# Side-chain swaps in a minibinder against an Aeromonas DUF2513 protein

The starting design is a 93-residue minibinder, and the prediction cannot settle how it sits on its target, a DUF2513 domain-containing protein from Aeromonas. All structures and gains or losses in binding described here are calculated; none comes from an experiment.

Target: MKRDWDIIRELLIQIESLENPDEGLSLDGFDCPDEKTAAVISYHMDLLIQRGFVKGSLLSTTFGSSVDSPTDFLVHSLTWSGHEFLDAIRSDTIWNKTKEILASKSVDLSFEAIKAVAPMAMNLVLGATGFS

Starting design: GNVRVNPYPEGFIEIEAIETFEFKGEKHEIPINIKIFPKSNKVVVKIALWKKDKDGKLRFKPDKITQKVLKIEDIDEEKIEEKIEELAKELLQ

Here is the predicted structure of the unmutated complex.
């Protein structure tokens, strides 16, 4: 399964918005029309936990009642590093510009590529909205 | 039927069970999830109702879900069972 960076960004935003970190966020907090959607969310949440951007765990339970159901999780908050990454790309305008710059250079999206380019994307957006 | 107890590095414990409840003459098997958070003195009891789709498979997302938050000091096995029964009756209405 390939990383979807739009999903990663949306997950970070949703975790940041949690009002009660102790109760956390699990698969039942998402509107998943099918098992495939839940599996995509579970896959990306696992990656964010492994990367150290999200404080949480994969659960030993499966969401649903079968062994083929997606692995559930309980996530509580962003880590410091998760916050810093999200801060760089929270704006739709900055995020879309960041993706545009990387695509124009045929550079694959990665945490390091996004982090390197997001400040340039912000400078271009600020120049476009005012006189530089 | 099986009960599973899953500890996690974050310091919470998860307990999973399936309980059978009789409501309006029908038996229902209801998945129960209990999470114990010692650091925040909380127990979260979560109960879900799952219905099968037209192909006889359980839906990914439960049709109904309800939960209750308790303090650890307020619980014992009998009190948790009473709370589960309350939530199950509420859910089945």
């Amino acid at each position: 399964m390939k990383r979807d960076w739009d999903i990663i960004r949306e997950l970070l935003i949703q975790i940041e918005s949690l009002e009660n970190p102790d109760e956390g966020l699990s698969l039942d907090g998402f509107d998943c029309p099918d098992e495939k959607t839940a599996a995509v969310i579970s896959y990306h949440m696992d990656l964010l936990i492994q990367r150290g951007f999200v404080k949480g765990s994969l659960l030993s339970t499966t969401f649903g009642s079968s062994v083929d159901s997606p692995t559930d999780f309980l996530v509580h908050s962003l880590t410091w590093s998760g916050h810093e990454f999200l801060d760089a790309i929270r704006s739709d305008t900055i995020w879309n510009k960041t993706k545009e710059i990387l695509a124009s250079k045929s550079v694959d999206l990665s945490f390091e590529a996004i982090k390197a380019v997001a400040p340039m994307a912000m400078n271009l957006v600020l120049g476009a909205t005012g006189f530089s | 039927g099986n009960v599973r107890v899953n500890p996690y590095p974050e310091g919470f414990i998860e307990i999973e069970a399936i309980e059978t409840f009789e409501f309006k003459g029908e038996k229902h098997e209801i998945p129960i999830n209990i999470k114990i958070f010692p650091k925040s003195n909380k127990v979260v009891v979560k109960i879900a109702l799952w219905k099968k789709d037209k192909d006889g498979k359980l839906r990914f997302k439960p049709d109904k879900i309800t939960q209750k938050v308790l303090k650890i000091e307020d619980i014992d096995e009998e009190k948790i069972e009473e709370k589960i029964e309350e939530l199950a009756k509420e859910l089945l209405q």

Each step swaps binder residues in the running best and is compared with it.

## E to D at position 10, E to L at 14 and W to R at 50

These swaps, one in strand 2 and two in loops, come out behind in the prediction. They shorten one acid, remove another and replace an aromatic ring with a positive charge. Neither design has a reliable placement, so contacts offer no explanation.

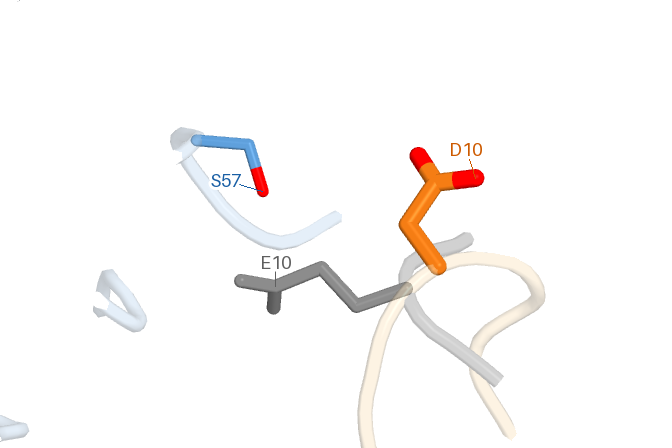
E to D at position 10 near target S57, with the old binder overlaid on the new pose; old side chains are gray, new ones orange and target residues blue. Here and below, any dashes link polar atoms that lie close in one sampled model; a bond that most other predictions lack is treated as absent in the text.

## E to K at position 16 and K to M at 46

Reversing a charge in strand 2 while removing one in strand 4 puts the variant behind in the prediction. The binder still finds no definite site.

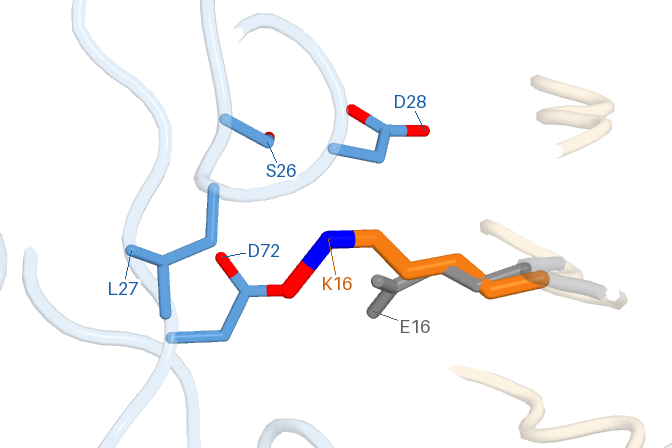
E to K at position 16 near target S26, L27, D28 and D72, with the old binder overlaid on the new pose.

## E to W at position 10 and K to H at 61

The prediction places this pair of loop swaps behind the start. Both trade a flexible, charged side chain for a ring, and the placement remains uncertain.

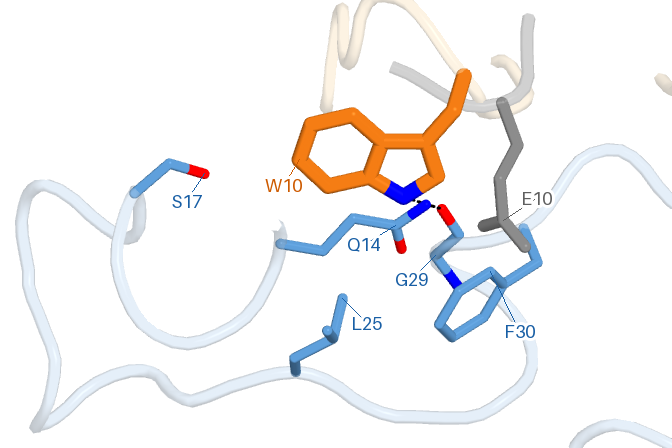
E to W at position 10 near target Q14, S17, L25 and F30, with the old binder overlaid on the new pose.

## P to A at position 9 and F to Y at 12

This variant also comes out behind. Alanine frees the loop backbone and tyrosine adds a hydroxyl to strand 2, but no dependable interface emerges.

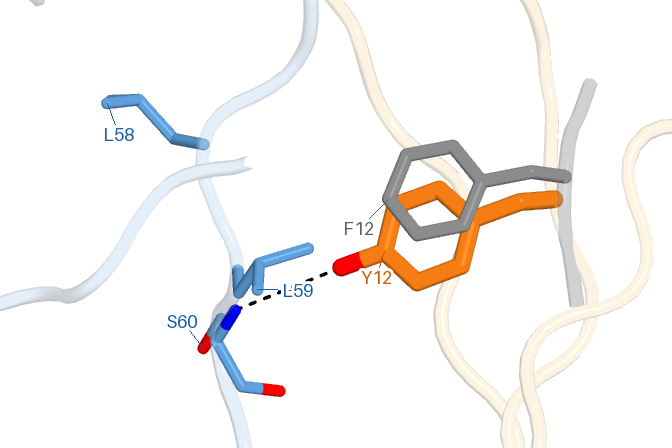
F to Y at position 12 near target L58, L59 and S60, with the old binder overlaid on the new pose.

## N to S at position 33, P to F at 62 and V to Y at 69

With a smaller polar residue in strand 3 and new aromatics in a loop and strand 5, the design falls behind in the prediction. The added nonpolar surface does not settle its position.

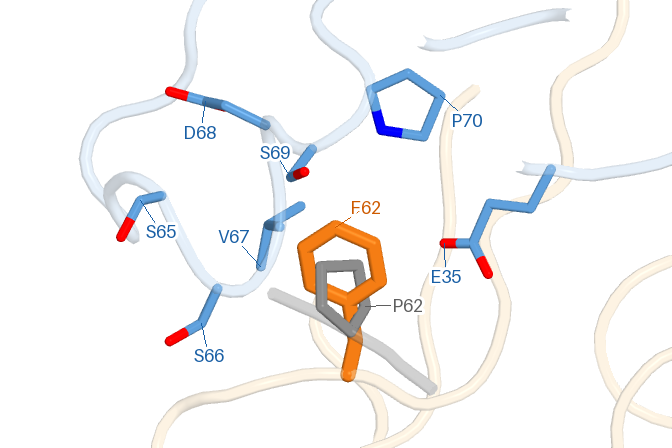
P to F at position 62 near target E35 and S65 to P70, with the old binder overlaid on the new pose.

## K to L at position 42

Alone, this swap from charged to hydrophobic in strand 4 comes out behind. There are no trustworthy contacts to say why.

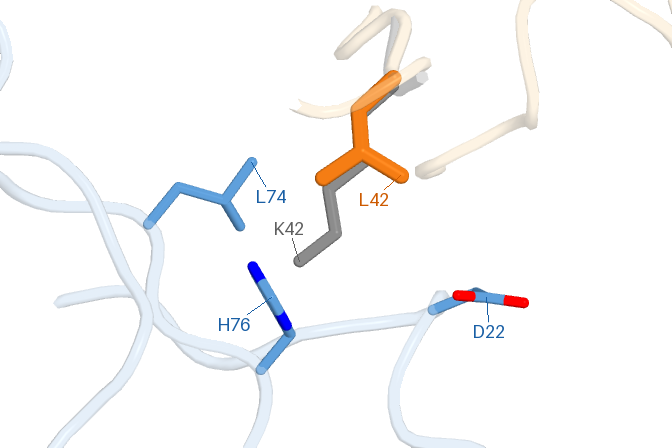
K to L at position 42 near target D22, L74 and H76, with the old binder overlaid on the new pose.

## F to R at position 12 and I to L at 65

A charge replacing strand 2's ring, together with a shifted branch point in strand 5, leaves the design behind in the prediction. Where it docks is still unresolved.

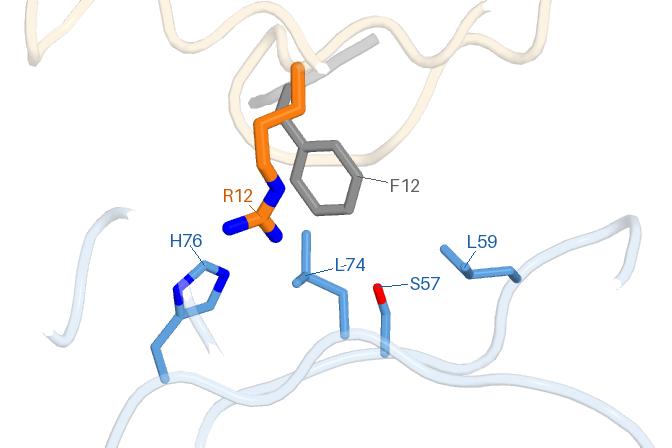
F to R at position 12 near target S57, L59, L74 and H76.

## R to Y at position 4 and N to D at 6

These strand 1 swaps come out behind the start. Both make the binder more negative, and no convincing complex forms.

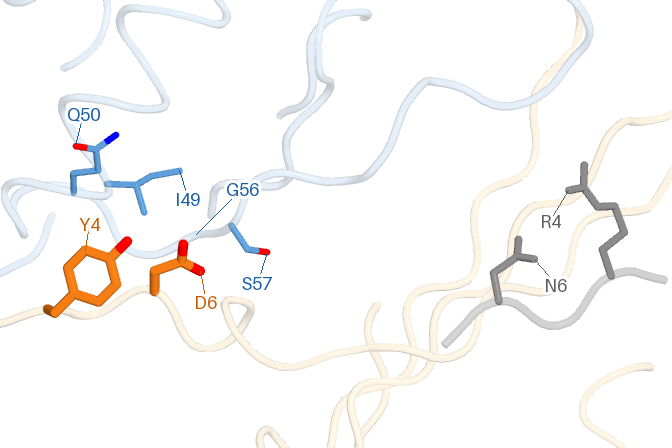
R to Y at position 4 and N to D at 6 near target I49, Q50, G56 and S57, with the old binder overlaid on the new pose.

## E to D at position 10

By itself, this loop swap comes out ahead in the prediction and becomes the running best. The binder now docks in a well-defined way. D10 rests against target G56 and H76, and hydrogen-bonds to H76 and to both the side chain and backbone of S57.

Aspartate has glutamate's charge with one less methylene, so its shorter reach and lower flexibility plausibly suit these polar groups. The first step included the same swap, which suggests that L14, R50 or both cancelled its benefit there.

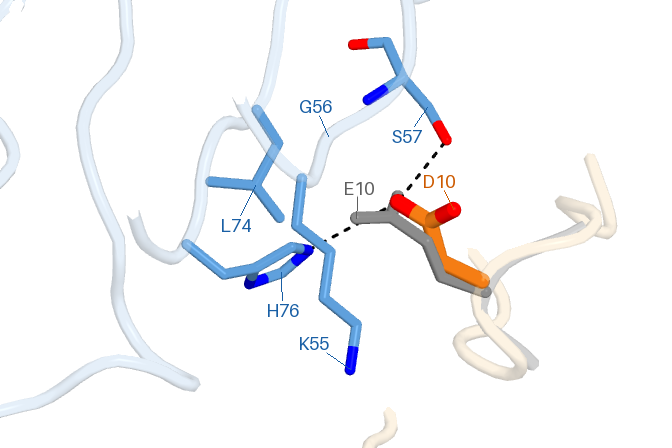
E to D at position 10 near target K55, G56, S57, L74 and H76.

## F to K at position 60 and I to V at 65

The pair comes out behind the new running best, and the defined placement is lost. The binder's loop residue F60 lies against target C32, P33, D34 and E35, whereas I65, in strand 5, only grazes target D28. Losing the ring is the likelier cause, since lysine cannot supply its broad, flat surface even beside acids, but the swaps are not separated.

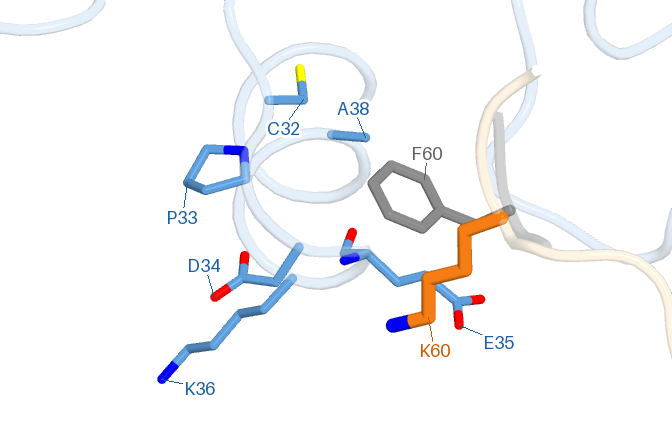
F to K at position 60 near target C32 to K36 and A38, with the variant overlaid on the earlier design's pose.

## I to L at position 47, W to F at 50 and Q to T at 67

Here too the variant lands behind in the prediction, and its docking becomes uncertain. Beforehand, the binder's loop residue W50 covers target F63 and V67, I47 in strand 4 brushes target F63, and Q67 in strand 5 has no lasting partner. A smaller ring may cover that hydrophobic patch less well, although any of the swaps could contribute.

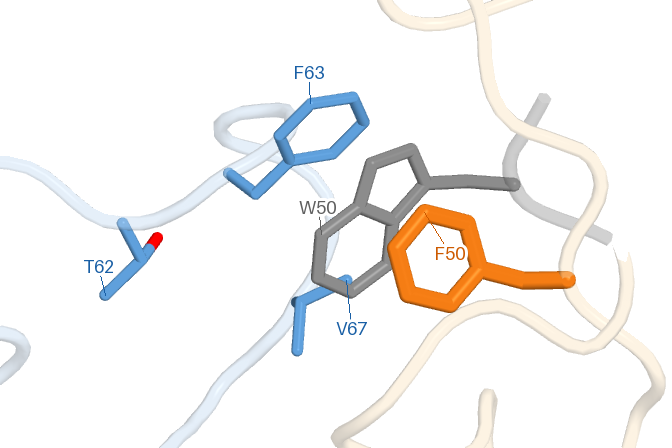
W to F at position 50 near target T62, F63 and V67.

## L to R at position 58

This loop swap comes out about level, and the running best keeps its leucine. L58 leans on target V67, while R58 only skims target G64. Elsewhere, binder P31 gains contact with target F63 and binder F60 loses target P33. These shifts may offset each other, and the leucine appears dispensable.

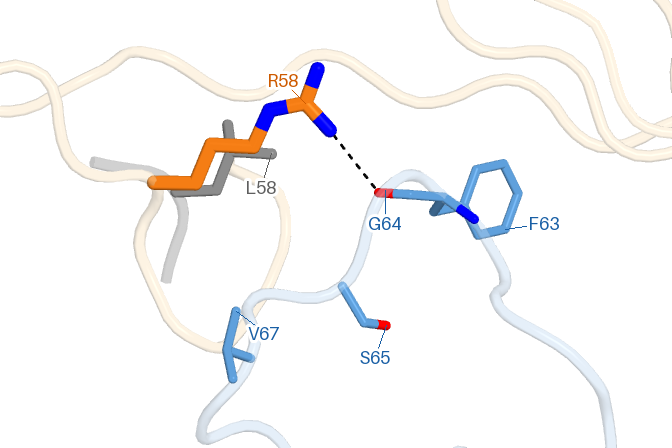
L to R at position 58 near target F63, G64, S65 and V67.

## E to N at position 16, K to L at 42 and V to A at 69

Together these come out ahead in the prediction, and all are carried forward. In strand 2, N16 hydrogen-bonds to target T61, which E16 simply rested against. In strand 4, L42 sits against target D22, where K42 had only a glancing contact with target N20. In strand 5, A69 fits against target E23, which V69 hardly reached.

Binder V44 also meets target E23, and binder Q67 hydrogen-bonds to it. Meanwhile, D10 gives up its contact with target G56 and its bonds to H76 and the S57 backbone. The smaller alanine may let the sheet approach E23, but no single swap can take the credit. L42 came out behind when tried alone on the start, so its effect may depend on the surrounding design.

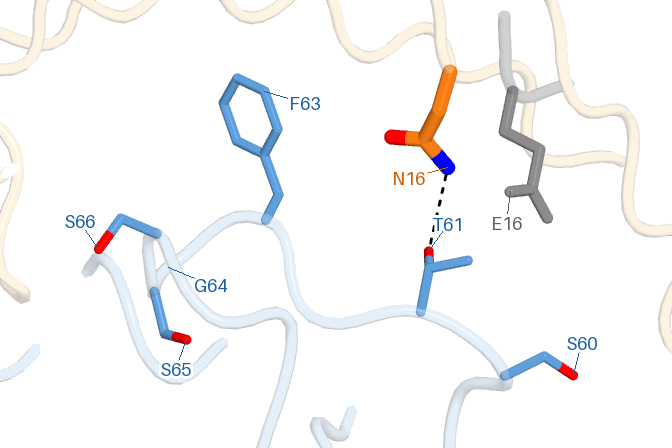
E to N at position 16 near target S60, T61 and F63 to S66.

## N to T at position 6, N to Q at 33 and W to R at 50

The prediction puts this combination behind the running best. Contacts hardly change at position 6 in strand 1, which grazes target S60 and T61, or at 33 in strand 3, which lies against target F63. W50, however, spans target F63 to S66, while R50 keeps only G64 and a hydrogen bond to the F63 backbone. Binder D10 also loses its bond to target S57, and binder F12 parts from target L59. The new bond probably cannot repay the lost coverage.

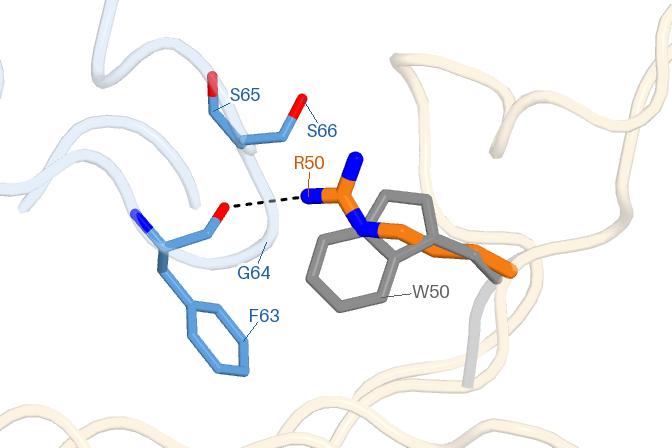
W to R at position 50 near target F63, G64, S65 and S66.

## S to K at position 40 and Q to K at 67

Adding these lysines moves the design ahead in the prediction, and it becomes the running best. Loop residue S40 has no consistent partner, but K40 lies along target D22, forms a salt bridge with it and hydrogen-bonds to its backbone. In strand 5, K67 replaces glutamine's hydrogen bond to target E23 with a salt bridge. Binder P62 also gains contact with target G64. Long, positive side chains suit these adjacent acids, which likely explains the gain, though each lysine's share is unknown.

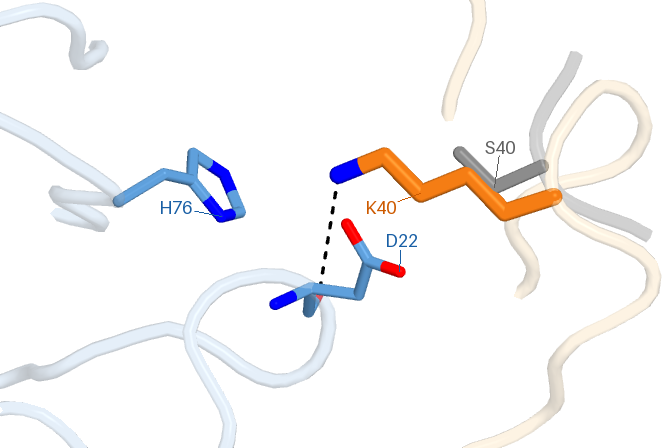
S to K at position 40 near target D22 and H76.

## N to Q at position 33 and W to R at 50

This pair comes out far behind in the prediction. Q33 stays against target F63, as N33 does. R50 again reaches G64 and bonds to the F63 backbone, abandoning tryptophan's contacts with target S65 and S66. Binder L58 and R59 both lose target S66, and D10 loses its bond to target S57, although binder P31 gains target F63.

The setback thus recurs without the swap at position 6. Tryptophan may brace the binder loop that meets S66, but R50 is never tested alone, so Q33 could share responsibility.

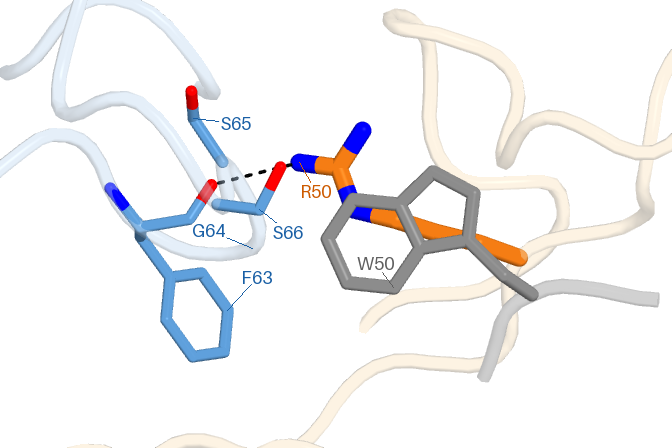
W to R at position 50 near target F63, G64, S65 and S66.

## The resulting design

The overall best carries D10, N16, K40, L42, K67 and A69. It comes out far ahead of the start in the prediction, with a confidently modelled interface.

Final design: GNVRVNPYPDGFIEINAIETFEFKGEKHEIPINIKIFPKKNLVVVKIALWKKDKDGKLRFKPDKITKKALKIEDIDEEKIEEKIEELAKELLQ

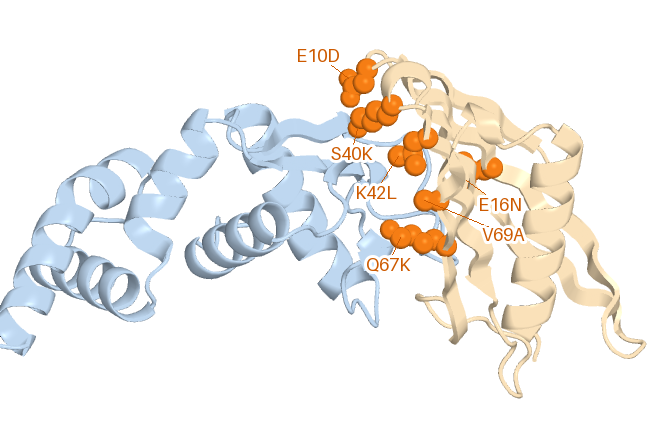
The final complex, with the target pale blue, the binder pale orange and side chains that differ from the start as orange spheres.

## What this target wants from a binder

The predictions favor large aromatics at binder positions 50 and 60. W50 covers target G64 to S66, while F60 nestles between the target's C32 to A38 region and its S65 to P70 loop, and pairs its backbone with S66. Target F63 is surrounded by binder N33, K46, A48 and I65. Binder Y8, F12, K35 and F37 together cover target L59 and L74.

Around these patches, the predictions favor lysines facing acids: binder K40, K67, K46 and K61 pair with target D22, E23, D28 and D31, respectively. Nonpolar L42, V44 and A69 fit closely against target E23. Polar side chains supply the hydrogen bonds, with a short acid at position 10 for target S57, and E14 and N16 for target T61.

The swaps to avoid appear to be those that shrink the ring at position 50 or put a positive charge in place of the ring at 50 or 60. Every such variant comes out behind in the prediction, although each also carries other swaps.